Changes to a minibinder against a Thermoactinomyces MarR-type protein

The target is an HTH marR-type domain-containing protein from Thermoactinomyces.

Target sequence: MTFDHENIITNIQMKQYAITRRIGQHITTALSEIGLTRAQFHILNYIGSSDRCRATDIANMMEVKPSAVTLMIDRLEAHQWVRRSQDAFDRRVVVIELTEEGKNILSKAKKISEEVVKHYLSNLSQDDLIRLLEIYEKLERIVNDEKRAE

Starting binder: SFKKKIKEFLKEQLKDLKKFIKKIEKKFGDDGGDLIKRLKKLIKMFKKLIKNIPSVTNSQVSTAITFFDKFFEILLFFS

Structure prediction before any mutation:
């Protein structure tokens, strides 16, 4: 193969993107079996990782109008996965929280997502997995060293 | 050739972007406006690169991927 260094890097970028999309499509199909869309999974995950999640925060993340977010939150609330309340400091602001049922479905979705990833990785040989881990450890060290030198 | 690989990659992404825009328009209509506008800009970028494939540089491809990655999590919401 006669690829130069730049062509190899570009090809890695294209492969990484395509693989991530294909694995994501599998996760979408697997989540549908528990009645969860990919969009609902990501919104629930965002809410669960946020300290004081507002509807406007979700709209900004998704780059859609607040009315579209309201519709999506209505559906999550109908499933009893989230609840709305007025912010204690600004009554015009809607605060969104996971319910216990929301936390449970999110945990289940995370496990499904992890199992799909493990399924694909399990097709690699032990030697290939070790080599892949070594490459990622090297990349992680490079990134961390650059951060410390700042 | 590597240019052929770039062309095939860009064509596949363009096909997927068109599908996503149709899904967003069907589900949200005008309320998906900003997202639809940004995705149409991305489609224009991919079309331009595909049209000019003989002169496309690795830097232009990397820029298109980086711009697309900015919206990657959003596109996953609708896939």

All structures and all shifts in binding described here are computed predictions, with no measurement to confirm them.

Q: How does Lys5→Ile, in the binder's first helix, compare with the starting design?

A: It performs about the same in silico, so the starting design remains the incumbent, the best so far. Lys5 only grazes the target's Asn11, and isoleucine grazes Asn11 and Met14. A hydrophobic side chain probably gains little so near the edge of the interface.

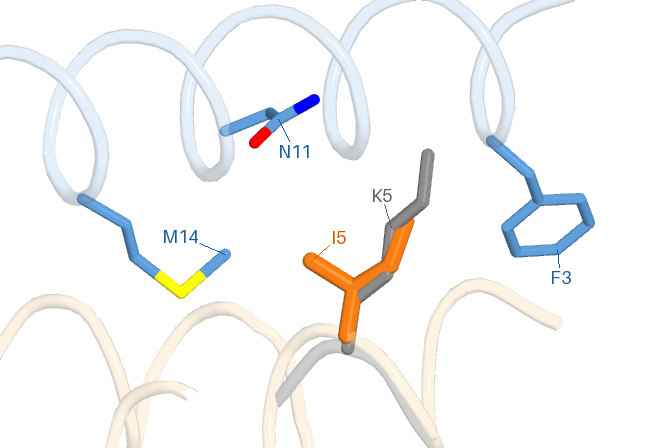
Lys5→Ile beside the target's Phe3, Asn11 and Met14, with the old side chain gray, the new one orange and target residues blue. Dashes in these pictures mark polar contacts in a single prediction; the text goes by what most predictions agree on, which may be fewer bonds.

Q: What follows from Asp69→Trp/Leu76→Gln, both in the third helix?

A: The pair is predicted to stabilize the complex, and this mutant becomes the incumbent. Asp69 hardly reaches the target's Tyr17, whereas the broad tryptophan ring lies against Gln16, Tyr17 and Thr20. Gln76 keeps leucine's contact with the target's Arg38 and adds a hydrogen bond to it. Elsewhere, binder Asn58 meets target Glu6, while binder Phe77 loses its backbone hydrogen bond to target Ala39. Both wider packing and a polar partner for arginine could help, but their shares cannot be separated.

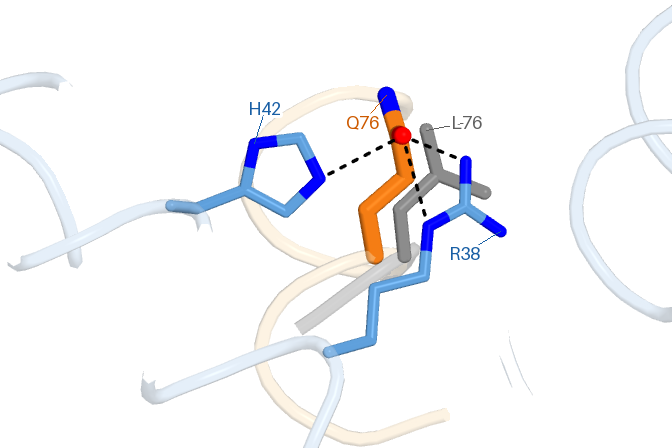
Leu76→Gln with the target's Arg38 and His42.

Q: How does the first-helix mutant Phe9→Ile fare?

A: It underperforms badly in silico and is dropped. In the incumbent, Phe9 rests on the target's Met14 and Tyr17, but the mutant cannot be placed reliably on the target. Isoleucine is also hydrophobic, which suggests that the reach and flat shape of the ring matter here.

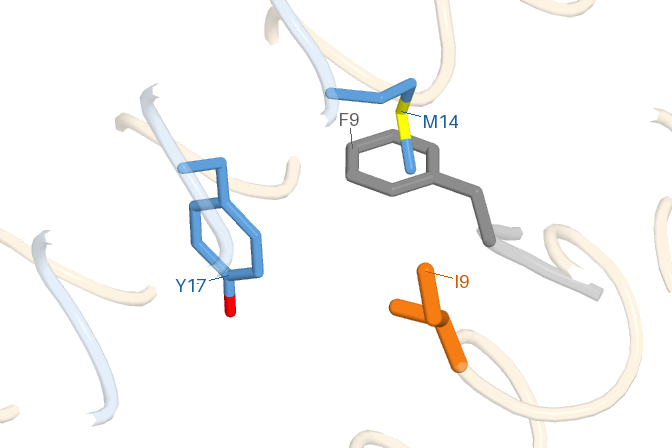
Phe9→Ile with the target's Met14 and Tyr17.

Q: What is the effect of Phe72→Tyr in the third helix?

A: Predicted stability is essentially unchanged, and the incumbent stays. Phe72 touches the target's Tyr17, Thr20 and Arg21. Tyrosine keeps the last two and hydrogen-bonds to the target's Arg38, while binder Phe78 picks up target Val64. These gains may simply offset the lost Tyr17 contact.

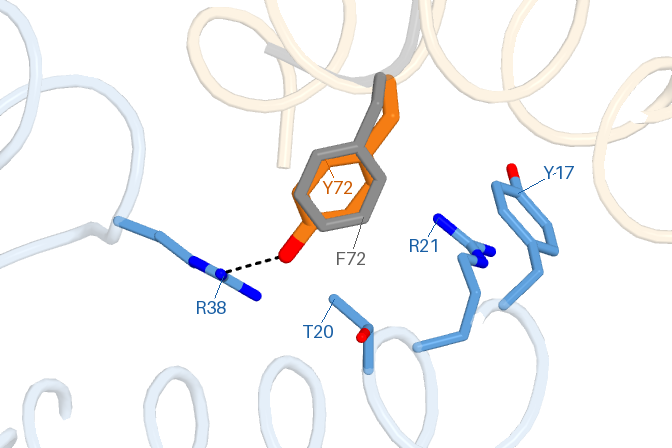
Phe72→Tyr among the target's Tyr17, Thr20, Arg21 and Arg38.

Q: What about Phe2→Gln/Ile65→Tyr, in the first and third helices?

A: This mutant is predicted to destabilize the complex severely and is discarded. Phe2 covers the target's Asn7, Thr10, Asn11 and Met14, and Ile65 sits against its Gln13 and Met14. No dependable binding arrangement emerges for the mutant. Both changes alter the packing around Met14, so either or both could be responsible.

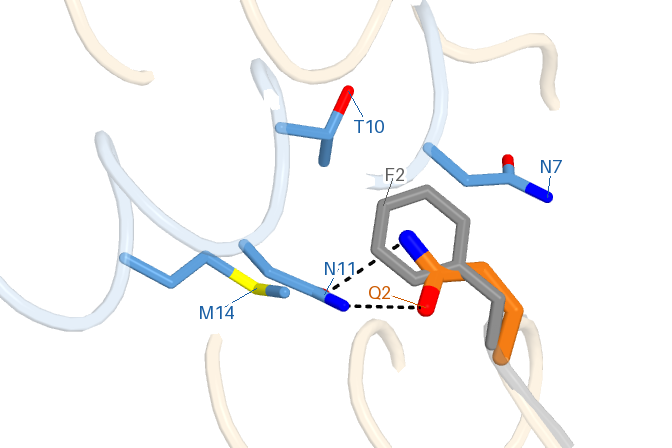
Phe2→Gln with the target's Asn7, Thr10, Asn11 and Met14.

Q: How does Val61→Glu, in the third helix, turn out?

A: It heavily underperforms the incumbent in silico and is not kept. Val61 fits against the target's Thr10 and Met14, and with glutamate the model finds no convincing placement. The likely cost is burying a charge where a compact nonpolar side chain fits.

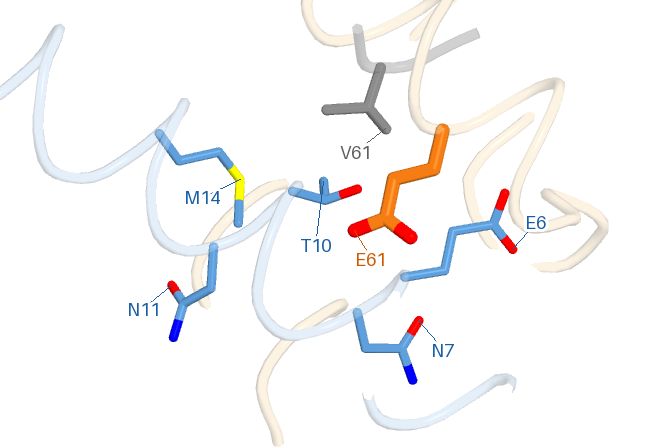
Val61→Glu, laid onto the earlier design's pose, with the target's Glu6, Asn7, Thr10, Asn11 and Met14.

Q: What does Gln13→Arg do in the binder's first helix?

A: The change is predicted to destabilize the complex, so glutamine stays. Arginine keeps glutamine's contact with the target's Tyr17 and adds a hydrogen bond to it, as does binder Asp16. However, it brings a positive charge close to the target's Arg21. Binder Asp16, Asn58 and Val61 also lose packing against target Arg21, Thr10 and Met14, respectively. Repulsion and looser packing plausibly outweigh the new bonds.

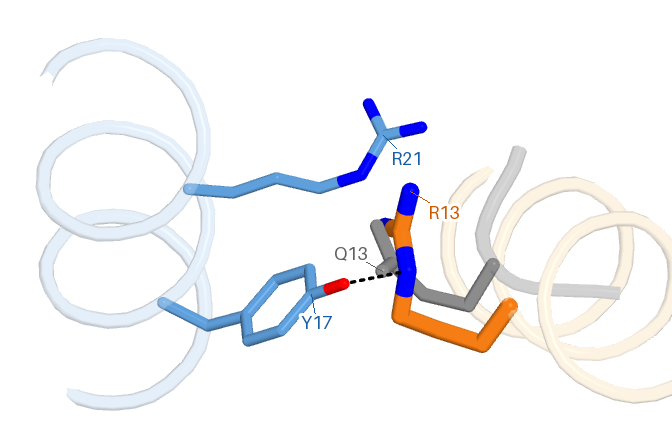
Gln13→Arg with the target's Tyr17 and Arg21.

Q: Where does the third-helix change Phe68→Leu leave the design?

A: It outperforms the incumbent in silico and takes its place. Both side chains lie against the target's Tyr17, so the visible differences are elsewhere. Binder Gln76 and the backbone of Leu75 now hydrogen-bond to target Arg21, and binder Phe28 reaches target Val64, although binder Asp16 stops packing against Arg21. The smaller leucine may let the third helix settle more favorably.

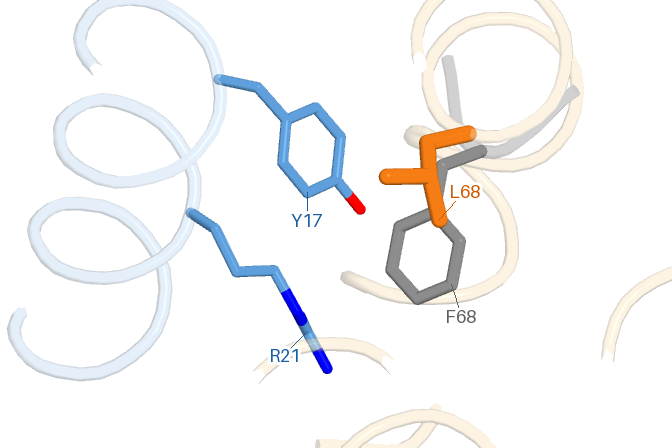
Phe68→Leu with the target's Tyr17 and Arg21.

Q: How does Glu12→Tyr/Asp31→Glu, in the first and second helices, compare?

A: The computed result is a tie, and neither change is kept. Glu12 has no consistent partner, and tyrosine only brushes the target's Arg22 and Gln25. Glu31 retains aspartate's hydrogen bond to target Ser67 but loses the packing and backbone hydrogen bond with target Lys65. Those Lys65 contacts seem dispensable, at least in this combination.

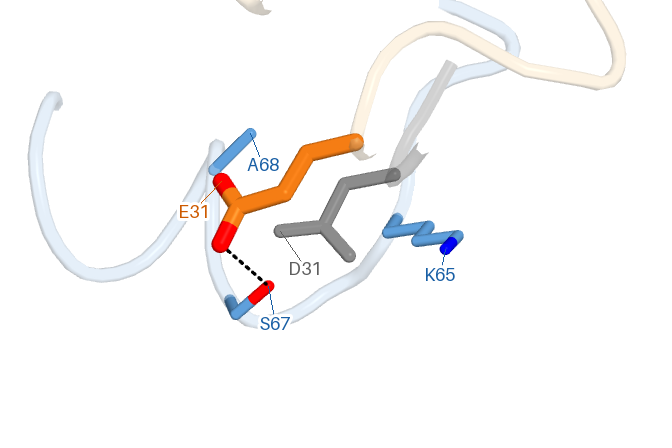
Asp31→Glu with the target's Lys65, Ser67 and Ala68.

Q: What happens with Ile6→Lys/Leu68→Phe, in the first and third helices?

A: A large destabilization of the complex is predicted, and the incumbent stands. Position 6 still touches the target's Met14, and position 68 its Tyr17. However, binder Leu75 and Gln76 lose their hydrogen bonds to target Arg21, and binder Phe77 lacks the incumbent's backbone bond to target Ala39. Restoring Phe68 undoes an earlier gain, and the size of the drop suggests that a charge beside nonpolar Met14 adds its own penalty.

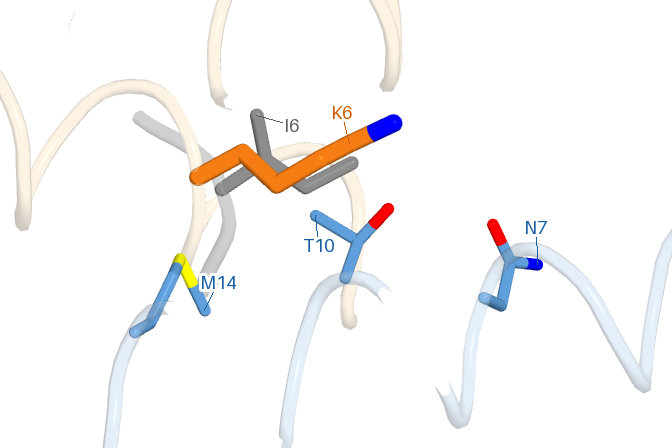
Ile6→Lys with the target's Asn7, Thr10 and Met14.

Q: How does Phe9→Gln/Ser62→Arg, also in the first and third helices, perform?

A: It falls far below the incumbent in silico and is dropped. Ser62 hydrogen-bonds to the target's Gln13. Arginine instead forms a salt bridge with target Glu6, hydrogen-bonds to that residue's backbone and to Thr10, and lies against Ile9 and Gln13. Meanwhile, binder Gln9 keeps phenylalanine's contact with target Met14 but loses Tyr17, and binder Phe72 leaves target Arg21. Given the result with Phe9→Ile, the missing ring is the likelier cause, though arginine is not tested alone.

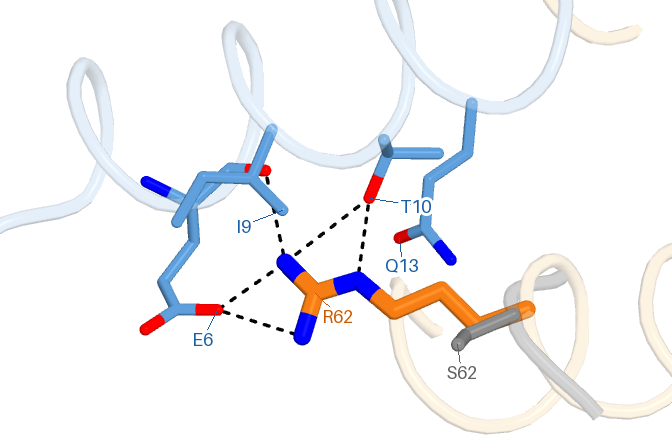
Ser62→Arg with the target's Glu6, Ile9, Thr10 and Gln13.

Q: What comes of Leu35→Tyr/Ser62→His, in the second and third helices?

A: The pair is predicted to leave stability about where it was, and it is not adopted. Leu35 only skims the target's Glu63 and Val64, while tyrosine hydrogen-bonds to the Glu63 backbone. Histidine preserves serine's bond to target Gln13. Binder Phe28 comes away from target Val64, Ala68 and Met72, so gains and losses may cancel, or those contacts may count for little.

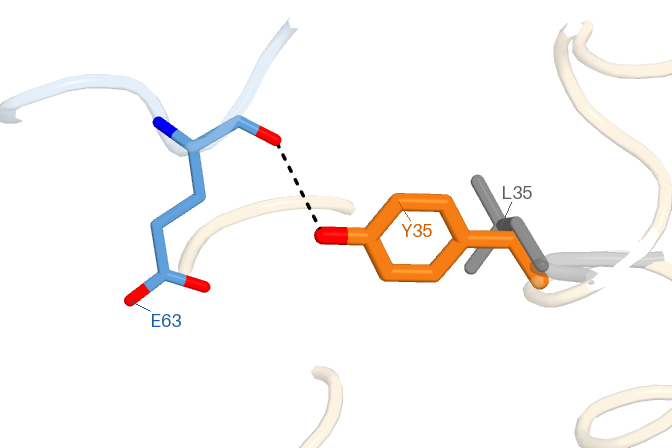
Leu35→Tyr near the target's Glu63, with the old binder laid onto the new pose.

Q: What is the outcome of Ile65→Tyr/Phe77→Leu, both in the third helix?

A: The mutant underperforms in silico and is set aside. Tyr65 keeps the target's Gln13, touches Tyr17 and hydrogen-bonds to Gln16, but gives up isoleucine's contact with Met14. Leu77 keeps His42 and the backbone bond to Ala39, yet no longer packs against the target's Ala39 or Met62. Binder Asn58, Ile74 and Leu75 lose contacts too. Each change uncovers a methionine, so weaker hydrophobic packing is a reasonable explanation, with the blame unassigned.

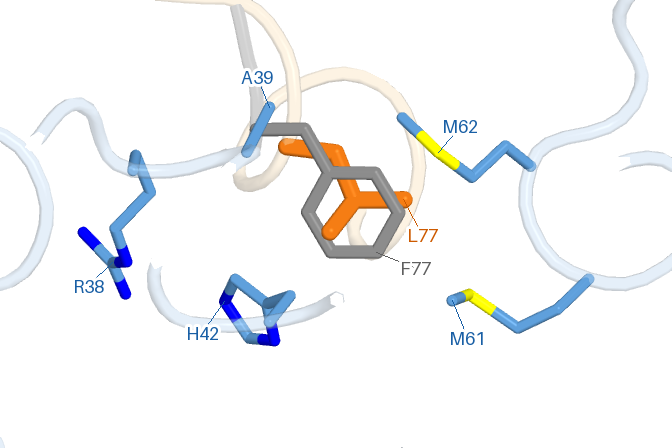
Phe77→Leu with the target's Arg38, Ala39, His42, Met61 and Met62.

Q: How does the first-helix pair Ile6→Ala/Gln13→Asp fare?

A: It is predicted to destabilize the complex sharply, and the incumbent is retained. Binder Ile6 normally meets target Met14, and binder Gln13 meets target Tyr17. The mutant's position on the target is too uncertain to read contacts from. Both replacements are shorter and may leave gaps, and aspartate adds a charge, but neither effect is isolated.

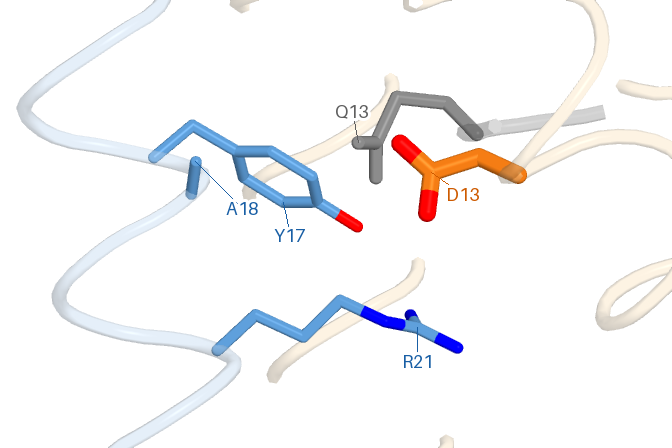
Gln13→Asp with the target's Tyr17, Ala18 and Arg21.

Q: What about Lys5→Glu/Trp69→Ile, in the first and third helices?

A: This pair underperforms the incumbent in silico and is not carried forward. Glu5 replaces glancing contacts with a salt bridge to target Lys15, and binder Lys70 forms another with target Glu63. Isoleucine, however, reaches only the target's Tyr17, whereas tryptophan also covers Gln16 and Thr20. Binder Phe28 again loses its packing. The salt bridges apparently cannot make up for the lost surface.

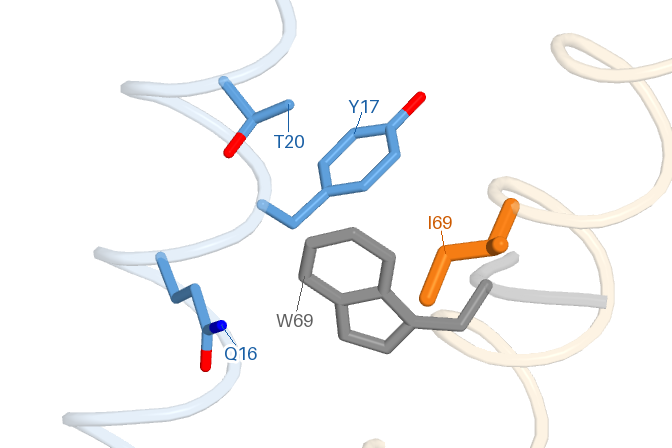
Trp69→Ile with the target's Gln16, Tyr17 and Thr20.

Q: What does Phe2→Tyr/Ile6→Val do to the first helix's performance?

A: No clear difference is predicted, so the incumbent stays. Tyr2 keeps the target's Asn7 and Thr10 but loses Asn11 and Met14, while Val6 still touches Met14. Binder Asn58 loses a hydrogen bond to the backbone of target Glu6. Keeping a ring at position 2 and a branched hydrophobic residue at position 6 may be enough.

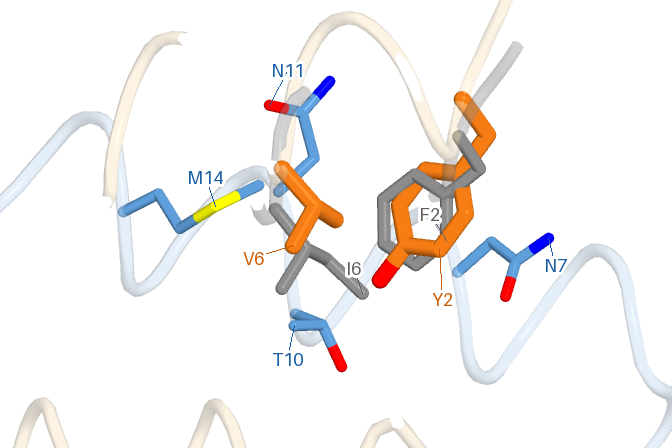
Phe2→Tyr/Ile6→Val with the target's Asn7, Thr10, Asn11 and Met14.

Q: How does Lys27→Arg/Phe78→Glu, in the first and third helices, turn out?

A: It comes out level in silico and is not kept. Position 27 remains a positive charge near the target's Arg75. Phe78 lies against the target's Ala39 and Met62, whereas glutamate makes only faint contact with Arg21, Thr28, Arg38 and Ala39. Binder Phe77 and Ser79 lose hydrogen bonds, and Asn58 gains one. The contacts do not explain why these losses cost so little.

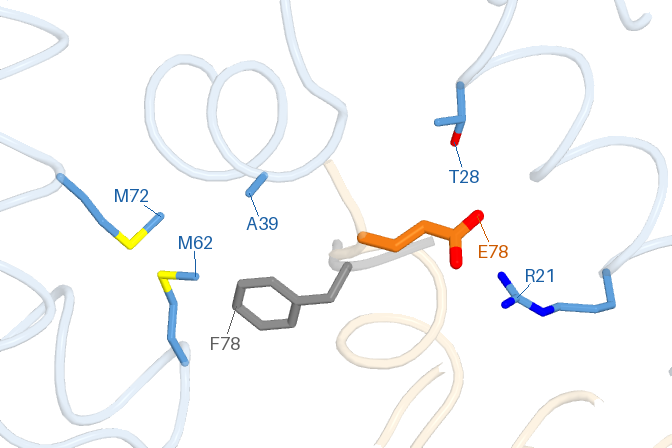
Phe78→Glu with the target's Arg21, Thr28, Ala39, Met62 and Met72.

Q: What results from Phe28→Val/Ser79→Asp, in the first helix and at the C-terminus?

A: Together they are predicted to stabilize the complex, making this mutant the incumbent. Valine keeps the target's Ala68 but gives up Val64 and Met72. Aspartate replaces serine's hydrogen bond to target Arg21 with salt bridges to both Arg21 and Arg38. Binder Phe20 gains contact with Arg21, and binder Asp31 with target Ala68, while binder Leu75, Gln76 and Phe77 lose hydrogen bonds. Pairing an acid with two arginines is an appealing explanation, but the smaller valine may also contribute.

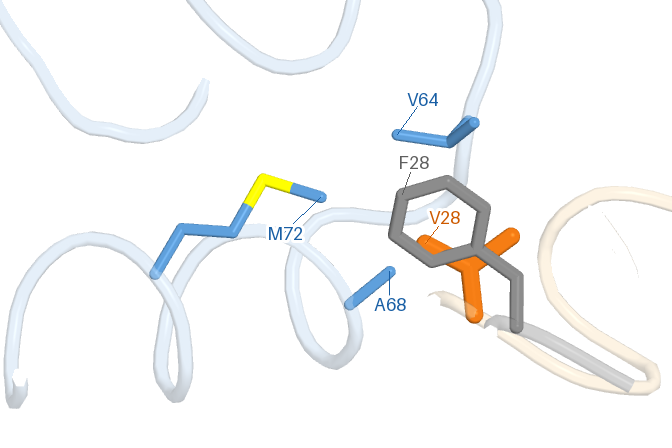
Phe28→Val with the target's Val64, Ala68 and Met72.

Q: What is the effect of Lys23→Arg in the first helix?

A: The modelled outcome scarcely moves, and lysine stays. Neither side chain makes lasting contact with the target, and the charge is the same, so the interface probably has little to respond to.

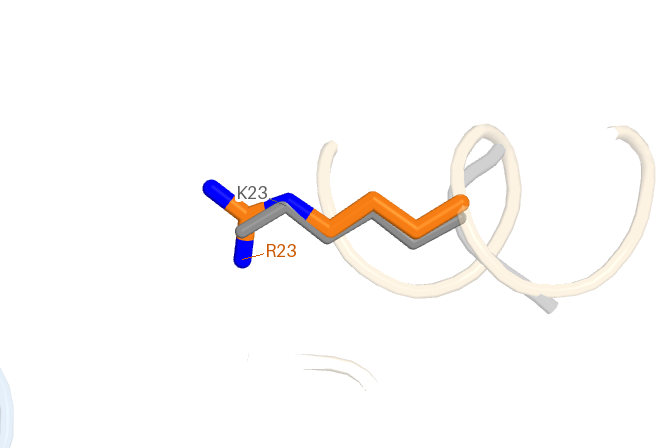
Lys23→Arg, with no target residue close enough to be drawn.

The best design overall carries Phe28→Val/Phe68→Leu/Asp69→Trp/Leu76→Gln/Ser79→Asp. It far outperforms the starting binder in silico, and its interface is modelled with confidence.

Final binder: SFKKKIKEFLKEQLKDLKKFIKKIEKKVGDDGGDLIKRLKKLIKMFKKLIKNIPSVTNSQVSTAITFLWKFFEILQFFD

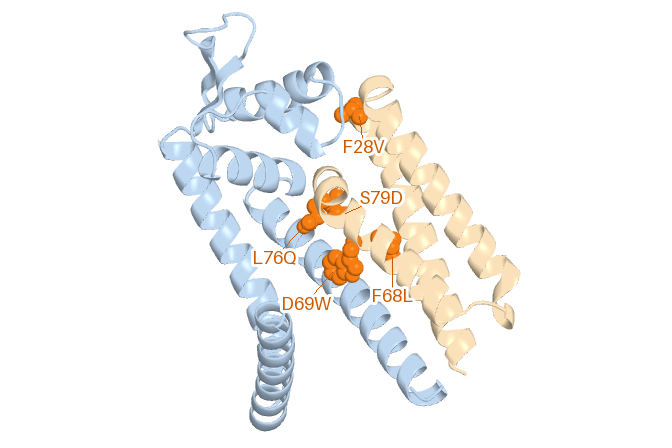
The whole final complex, with the target pale blue, the binder pale orange and side chains that differ from the start as orange spheres.

The predictions favor a binder that covers the target's Met14 and Tyr17 with well-fitted, mostly hydrophobic side chains. That means phenylalanine at binder position 9, an aromatic ring at 2, and branched nonpolar residues at 6, 61 and 65. Around Tyr17 they favor leucine over phenylalanine at 68, broad tryptophan at 69, a ring at 72 and neutral glutamine at 13. Phe77 supplies a second patch of packing against the target's His42, Ile43, Met61 and Met62.

The target's Arg21 and Arg38 appear to suit polar and acidic partners, such as binder Gln76 and Asp79, although each was tested only alongside another change. Binder positions 5, 12, 23, 27, 35 and 78 look more forgiving. The predictions argue against burying a charge beside Met14, placing arginine at position 13 near the target's Arg21, or trading central packing for extra hydrogen bonds and salt bridges.